The target is a DUF2249 domain-containing protein from unclassified Gammaproteobacteria.

Target sequence, possibly a single domain: MRAKEITLDACDLEPPEPYELATAALKNLQPGEYVRLLIPRQPRILYPWLAEHSFMATTRRINDELFEIFIWAGHDTDTGSEINHMLK

Starting nanobody, numbered sequentially along the chain: QVQLVESGGGLVQTGGSLRLSCAASGRSIYDLLMGWFRQAPGKEREFVSSILVPLGRTFYANSVKGRFTISRDNAKNTVYLQMNSLKAEDTAVYYCAAGIFVSIRTRGPKNYDYWGQGTQVTVSS

Predicted starting complex, target first:
Amino acid sequence: MRAKEITLDACDLEPPEPYELATAALKNLQPGEYVRLLIPRQPRILYPWLAEHSFMATTRRINDELFEIFIWAGHDTDTGSEINHMLK
Amino acid sequence: QVQLVESGGGLVQTGGSLRLSCAASGRSIYDLLMGWFRQAPGKEREFVSSILVPLGRTFYANSVKGRFTISRDNAKNTVYLQMNSLKAEDTAVYYCAAGIFVSIRTRGPKNYDYWGQGTQVTVSS
Repeated sequence: MRAKEITLDACDLEPPEPYELATAALKNLQPGEYVRLLIPRQPRILYPWLAEHSFMATTRRINDELFEIFIWAGHDTDTGSEINHMLK
Repeated sequence: QVQLVESGGGLVQTGGSLRLSCAASGRSIYDLLMGWFRQAPGKEREFVSSILVPLGRTFYANSVKGRFTISRDNAKNTVYLQMNSLKAEDTAVYYCAAGIFVSIRTRGPKNYDYWGQGTQVTVSS
């Protein structure tokens, strides 16, 4: 996989800290980078923000208290393809 | 890539103060983990302080709590370490570090991807 992962571990954070962390990383996202967000519950306010700012996301439930959310820029189709292939 | 340049080190008497600066270039610090480590001769590099810049959360080694303060100026892309009430045991080379892997586990050097060259702090009686 050629895309570079930016891992954000939000499992020990309190709202709105996961949102603040994720949006800061995405605002500075470089071509070929993607965010992998680890979080204990799905973040309700993040998904509308992603859509509004043209980010794509795929959420994978690891267990009852852990989710992985993969986030990449919608225009970065190479990164998106790599993520989709990885998660197939 | 992130380049880090420390400054502000020097010789100071016990009880004195110094302010270290770490100027970053190549990437904005506003979404990074920024930290300070130090290494005295014959010792391993040890954690001093860190700031998880997006959240403004700060972390300190027990040996420096109450005496050292980490801060940042996002507009200058710079992190500072204000060191007060300096002791002989604070004598070391101080290193600035930056990490793109972000969590509240900030104390290990493995959480940092980029390192400065270091600046000498010497505390004398």

However plausible they look, all structures and binding effects here are computed predictions, not measurements.

Q: What does L55M+I100Y+S103N do to the starting nanobody?

A: It is predicted to weaken binding greatly. Originally, L55 in CDR2 rests on target L13 and E17, while I100 and S103 in CDR3 meet target K4 and D9. The variant cannot be placed reliably, so no single substitution can be blamed. The start remains the incumbent, the best design so far.

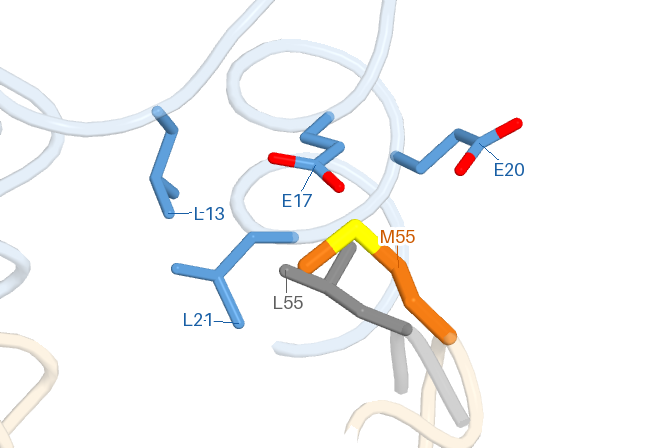
L55M near target L13, E17, E20 and L21, with the old side chain gray, the new one orange and target residues blue. In every panel, a dashed line is a polar contact in that particular model; only those that persist from model to model count as bonds in the text.

Q: How does D31G+P54A+D113N fare?

A: It ranks far better and becomes the incumbent. D31 in CDR1 hydrogen-bonded to target N28, and P54 lay against target L21 and A24; their replacements only graze that helix. Position 113 has no lasting contact either way. Binder R27 and S28 take over from Y30 at target N28, and I100 gains target I6. Smaller residues may let the loops settle better, though none is tested alone.

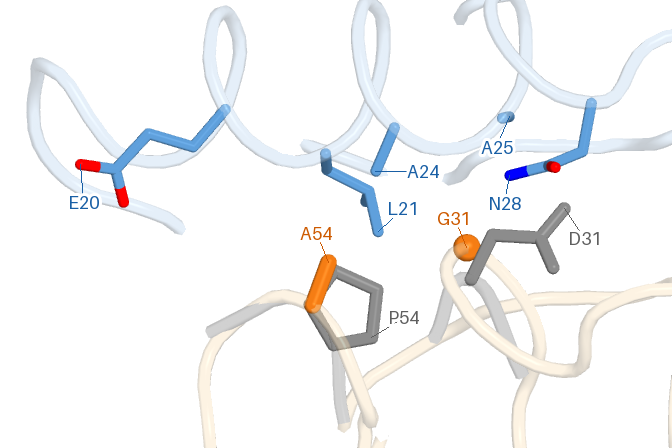
D31G and P54A beside target E20, L21, A24, A25 and N28.

Q: What happens with V102F?

A: Predicted affinity decreases sharply. V102 in CDR3 nestles against target L8 and L21, its backbone hydrogen-bonded to target T7 and D9. Phenylalanine keeps those bonds but trades L8 for D9 and L13, while binder I100 loses its backbone bond to T7. The ring seems too bulky here, and valine stays.

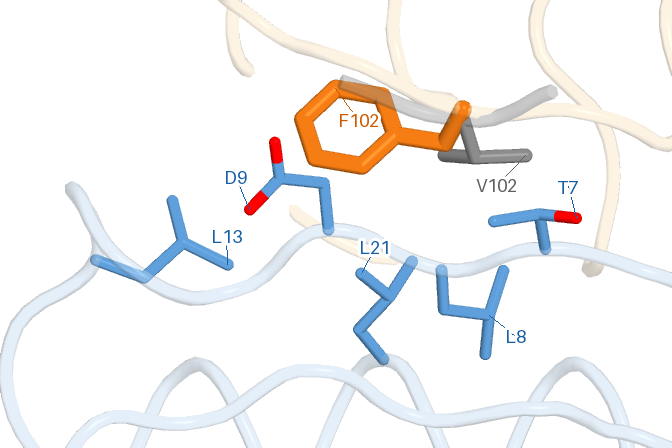
V102F among target T7, L8, D9, L13 and L21.

Q: And G26I+S103F+I104V?

A: This variant is much less likely to bind, by the model, and is dropped. In the incumbent, G26 has no stable contact, S103 hydrogen-bonds to target D9, and I104 leans on target D12. Phenylalanine cannot supply serine's hydroxyl, but without a trustworthy pose the cause remains open.

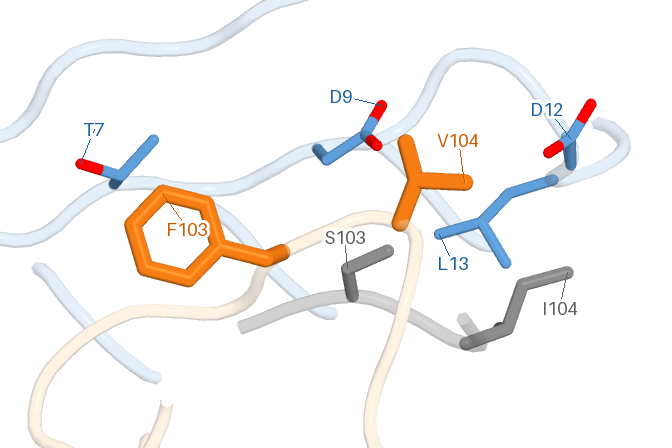
S103F and I104V overlaid on the earlier design's pose, near target T7, D9, D12 and L13.

Q: What comes of I100R+S103G+I104T, all in CDR3?

A: It ranks far worse, leaving the incumbent in place. R100 touches target I6 and T7 but lacks isoleucine's backbone bond to T7. G103 gives up the hydrogen bond to target D9, while T104 still meets D12. Binder F101 and V102 also lose packing, suggesting that the whole loop sits less snugly.

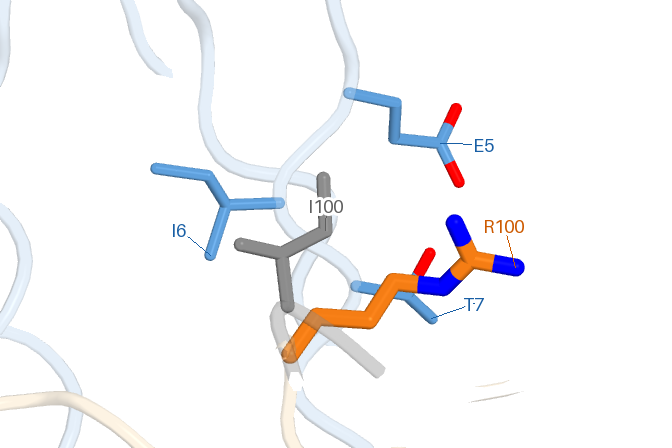
I100R beside target E5, I6 and T7.

Q: How does Y30G+N111E compare?

A: Predicted affinity increases, and this becomes the incumbent. Y30 lay on target A24, which glycine merely brushes; position 111 makes no persistent contact before or after. Binder S28 gains a hydrogen bond to target N28, and A54 reaches target L21. Removing the ring may allow a closer fit, although N111E could also contribute.

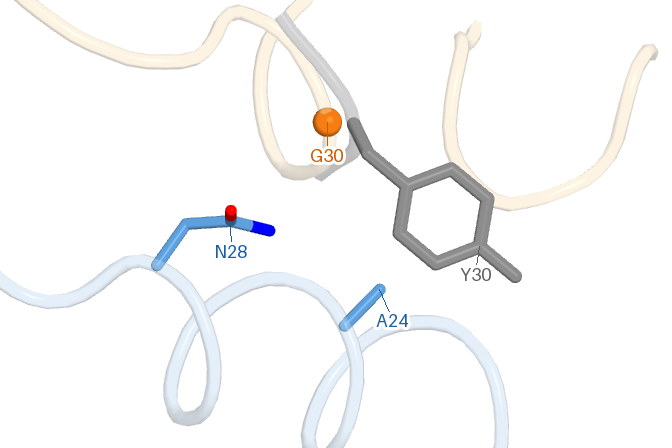
Y30G near target A24 and N28.

Q: What is the effect of F101N?

A: The ranking is essentially unchanged, so F101 stays. Asparagine, like phenylalanine, lies against target T7, and it adds a hydrogen bond to that residue's backbone. Binder R27 loses target Q30 and binder S28 loses target N28, perhaps offsetting the gain. An aromatic ring appears optional here.

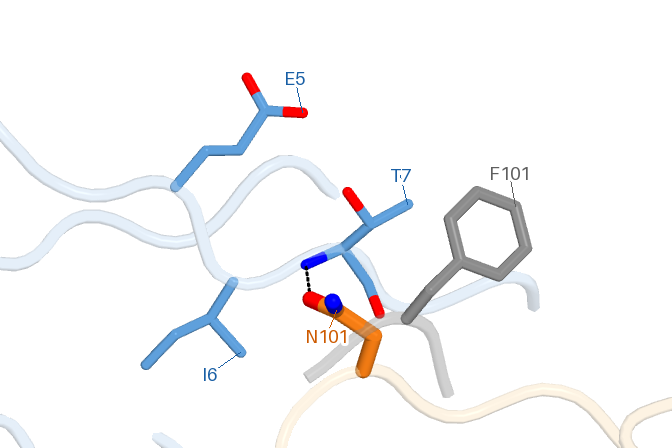
F101N alongside target E5, I6 and T7.

Q: What about L52I+F101N+S103G?

A: It ranks about level with the incumbent and is not adopted. Either side chain at 52 only skims target L21. N101 again bonds to the backbone of target T7, with the same CDR1 losses, and G103 forfeits the bond to target D9. The contacts do not explain why that carries no evident cost.

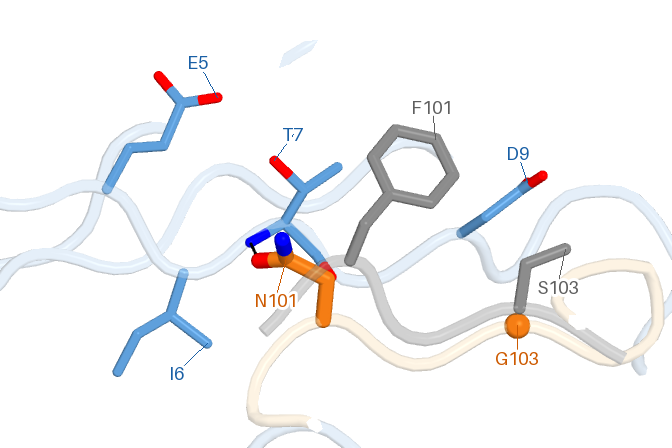
F101N and S103G with target E5, I6, T7 and D9.

Q: Where does A54F lead?

A: It is predicted to weaken binding substantially, so alanine stays. A54 sits against target L21, whereas the ring lies on target E20 and A24. Binder L55 loses target L13, and a new salt bridge from R105 to target D9 does not compensate. A bulky residue probably pushes CDR2 out of position.

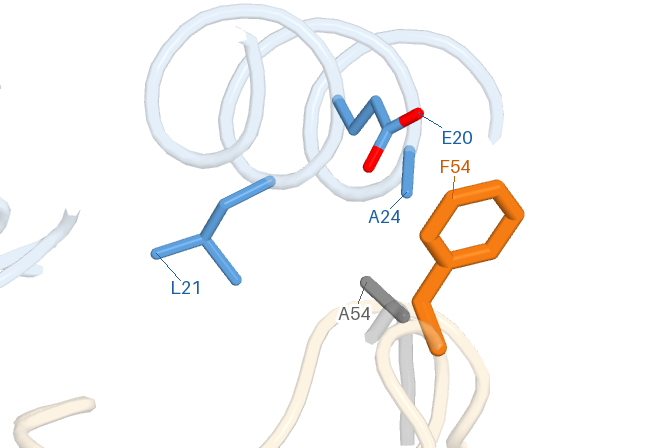
A54F next to target E20, L21 and A24.

Q: How does the model judge R27F+G30L+R105Y?

A: Predicted affinity hardly moves, and the incumbent stands. F27 abandons arginine's salt bridge to target E33 and its contacts with target N28 and Q30. L30 adds packing on target A24 and K27, and Y105 replaces a salt bridge to target D12 with a hydrogen bond. Binder Y114 gains a bond to target K4. Gains and losses may cancel.

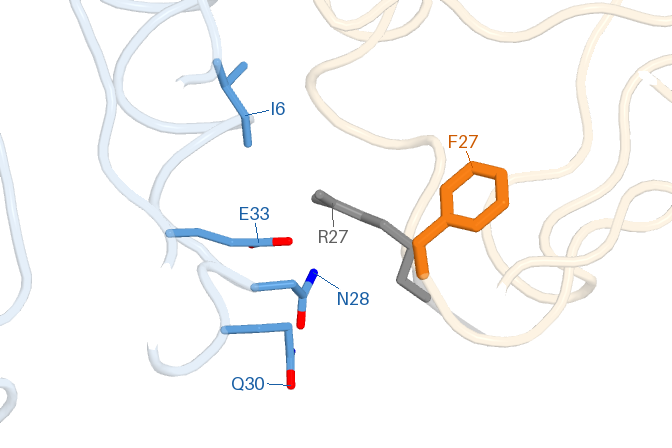
R27F with target I6, N28, Q30 and E33.

Q: What does R27Y+L55F do?

A: It ranks far worse, has no dependable pose and is discarded. It removes R27's salt bridge and enlarges L55, which fits against target L13, E17, E20 and L21. Since an aromatic residue at 27 was tolerated in the previous round, crowding at 55 is the likelier cause, though unproven.

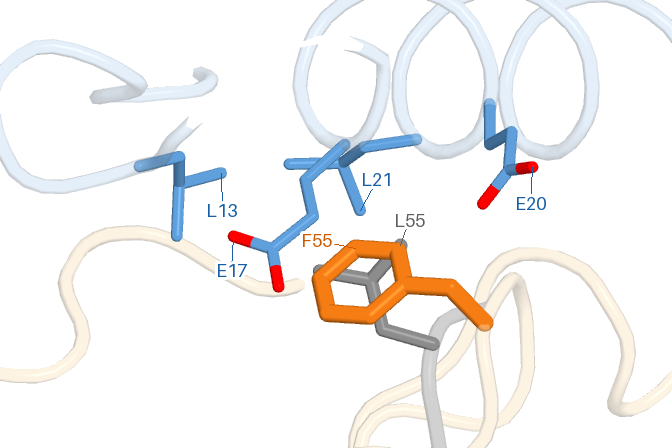
L55F among target L13, E17, E20 and L21.

Q: What follows from I100L?

A: It is predicted to strengthen binding and is carried forward. Leucine keeps the packing on target I6 and the backbone bond to T7, and also reaches target K4, to which binder Y114 now hydrogen-bonds. Branching farther from the backbone may suit the greasy stretch of that lysine's side chain.

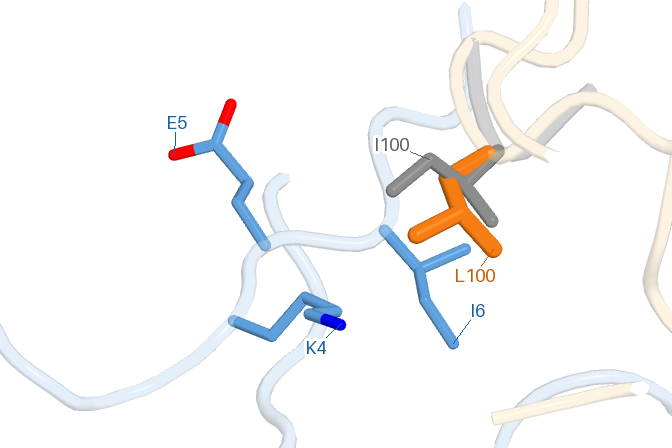
I100L against target K4, E5 and I6.

Q: And L100N, at the same position?

A: The design becomes less likely to bind, by the model, so leucine stays. Asparagine retains target I6 and T7 and adds a hydrogen bond to the backbone of target E5, but both it and binder Y114 lose target K4. Nonpolar packing seems worth more here than the added polar bond.

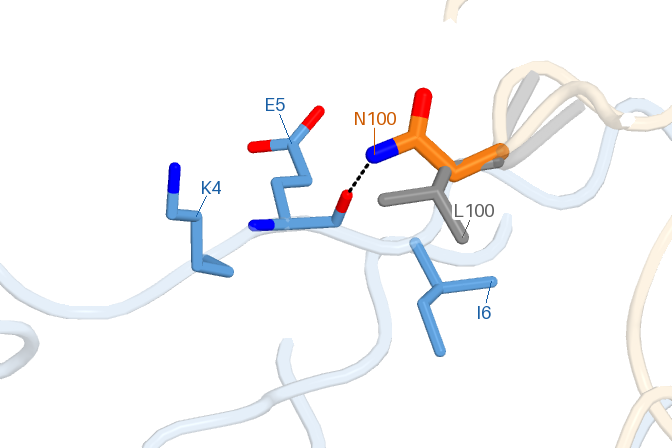
L100N against target K4, E5 and I6.

Q: What does S103G do by itself?

A: Predicted affinity decreases, and serine is retained. Its hydroxyl hydrogen-bonds to target D9, which glycine scarcely reaches. That bond probably helps, although the neutral outcome of L52I+F101N+S103G suggests that its value depends on the surrounding residues.

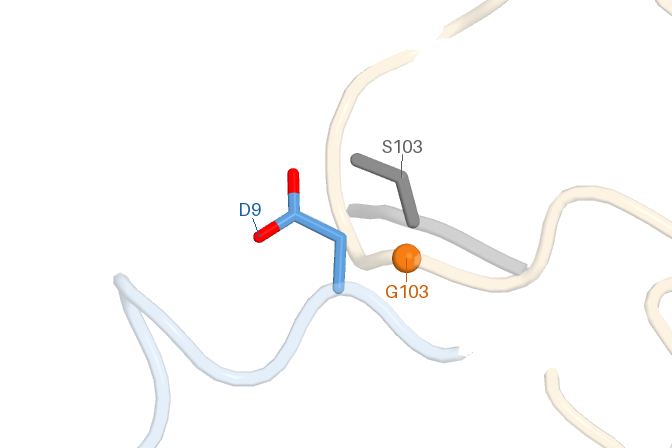
S103G beside target D9.

Q: How does L55E+V102D turn out?

A: It ranks far worse and is rejected, with no reliable pose. L55 and V102 covered target leucines, including L21. Their replacements would bring negative charge to that nonpolar patch, close to target D9, E17 and E20. Burial and repulsion are plausible penalties, but the substitutions cannot be separated.

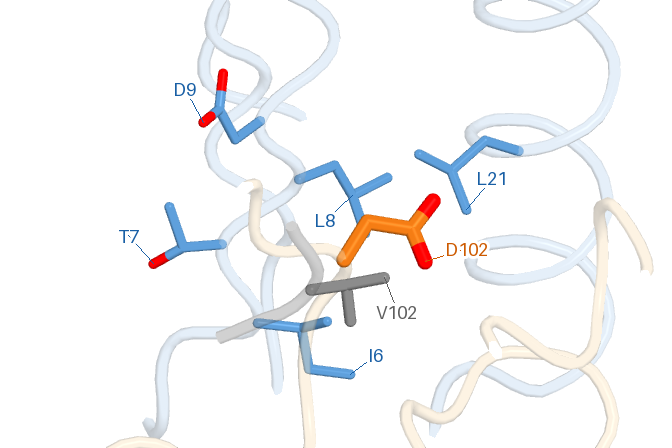
V102D overlaid on the earlier design's pose, near target I6, T7, L8, D9 and L21.

Q: What is the result of S28R+S103D?

A: It is predicted to weaken binding, and the incumbent holds. Binder R28 still touches target N28 but loses serine's hydrogen bond. D103 puts a negative charge beside target D9, where serine donated a bond. Either change could outweigh the salt bridge that binder R105 gains with D9.

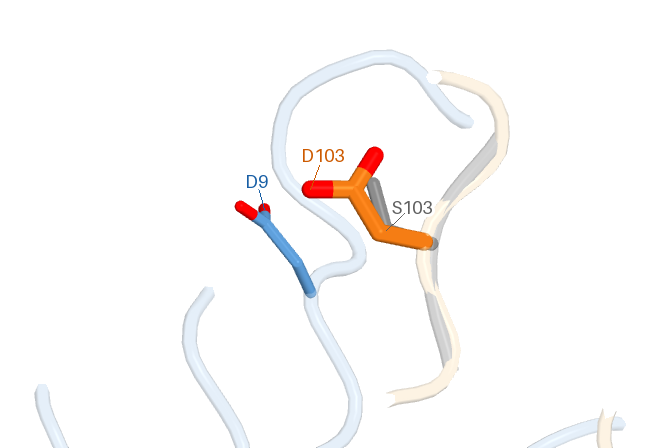
S103D beside target D9.

The best design overall carries Y30G+D31G+P54A+I100L+N111E+D113N. It ranks far better than the start, and its interface is predicted with confidence.

Final sequence: QVQLVESGGGLVQTGGSLRLSCAASGRSIGGLLMGWFRQAPGKEREFVSSILVALGRTFYANSVKGRFTISRDNAKNTVYLQMNSLKAEDTAVYYCAAGLFVSIRTRGPKEYNYWGQGTQVTVSS

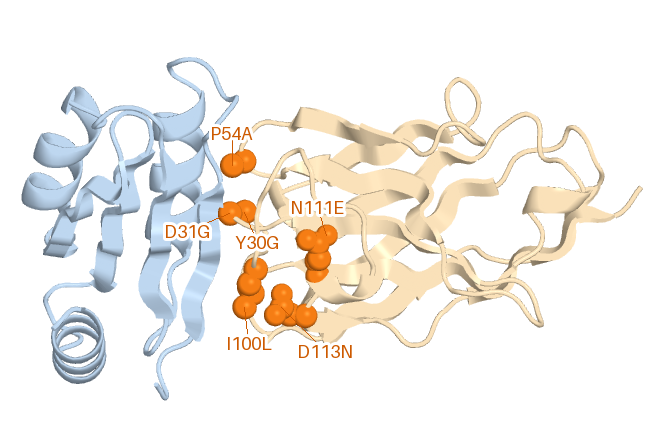
The whole final complex, with the target pale blue, the binder pale orange and side chains that differ from the start as orange spheres.

The predictions favor a CDR3 that pairs its backbone with target T7 and D9 through binder positions 100 and 102. Leucine is preferred at 100, against target K4 and I6, and compact valine at 102, against L8 and L21. Serine at 103 suits target D9, while 101 accepts phenylalanine or asparagine.

Along the target helix, they favor small alanine at binder 54 and leucine at 55. Glycines at 30 and 31 come from improved combinations, though 30 also tolerates leucine in one variant. Binder S28 bonds to target N28, and Y114 to target K4. Binder R27, R57 and R105 pair with target E33, E17 and D12, respectively, although R27 and R105 appear replaceable when 30 changes too.

The predictions argue against bulky rings at 54 and 102 and against asparagine at 100. With less certainty, since these come only from combinations, they also disfavor a ring at 55 and acidic residues at 55, 102 or 103.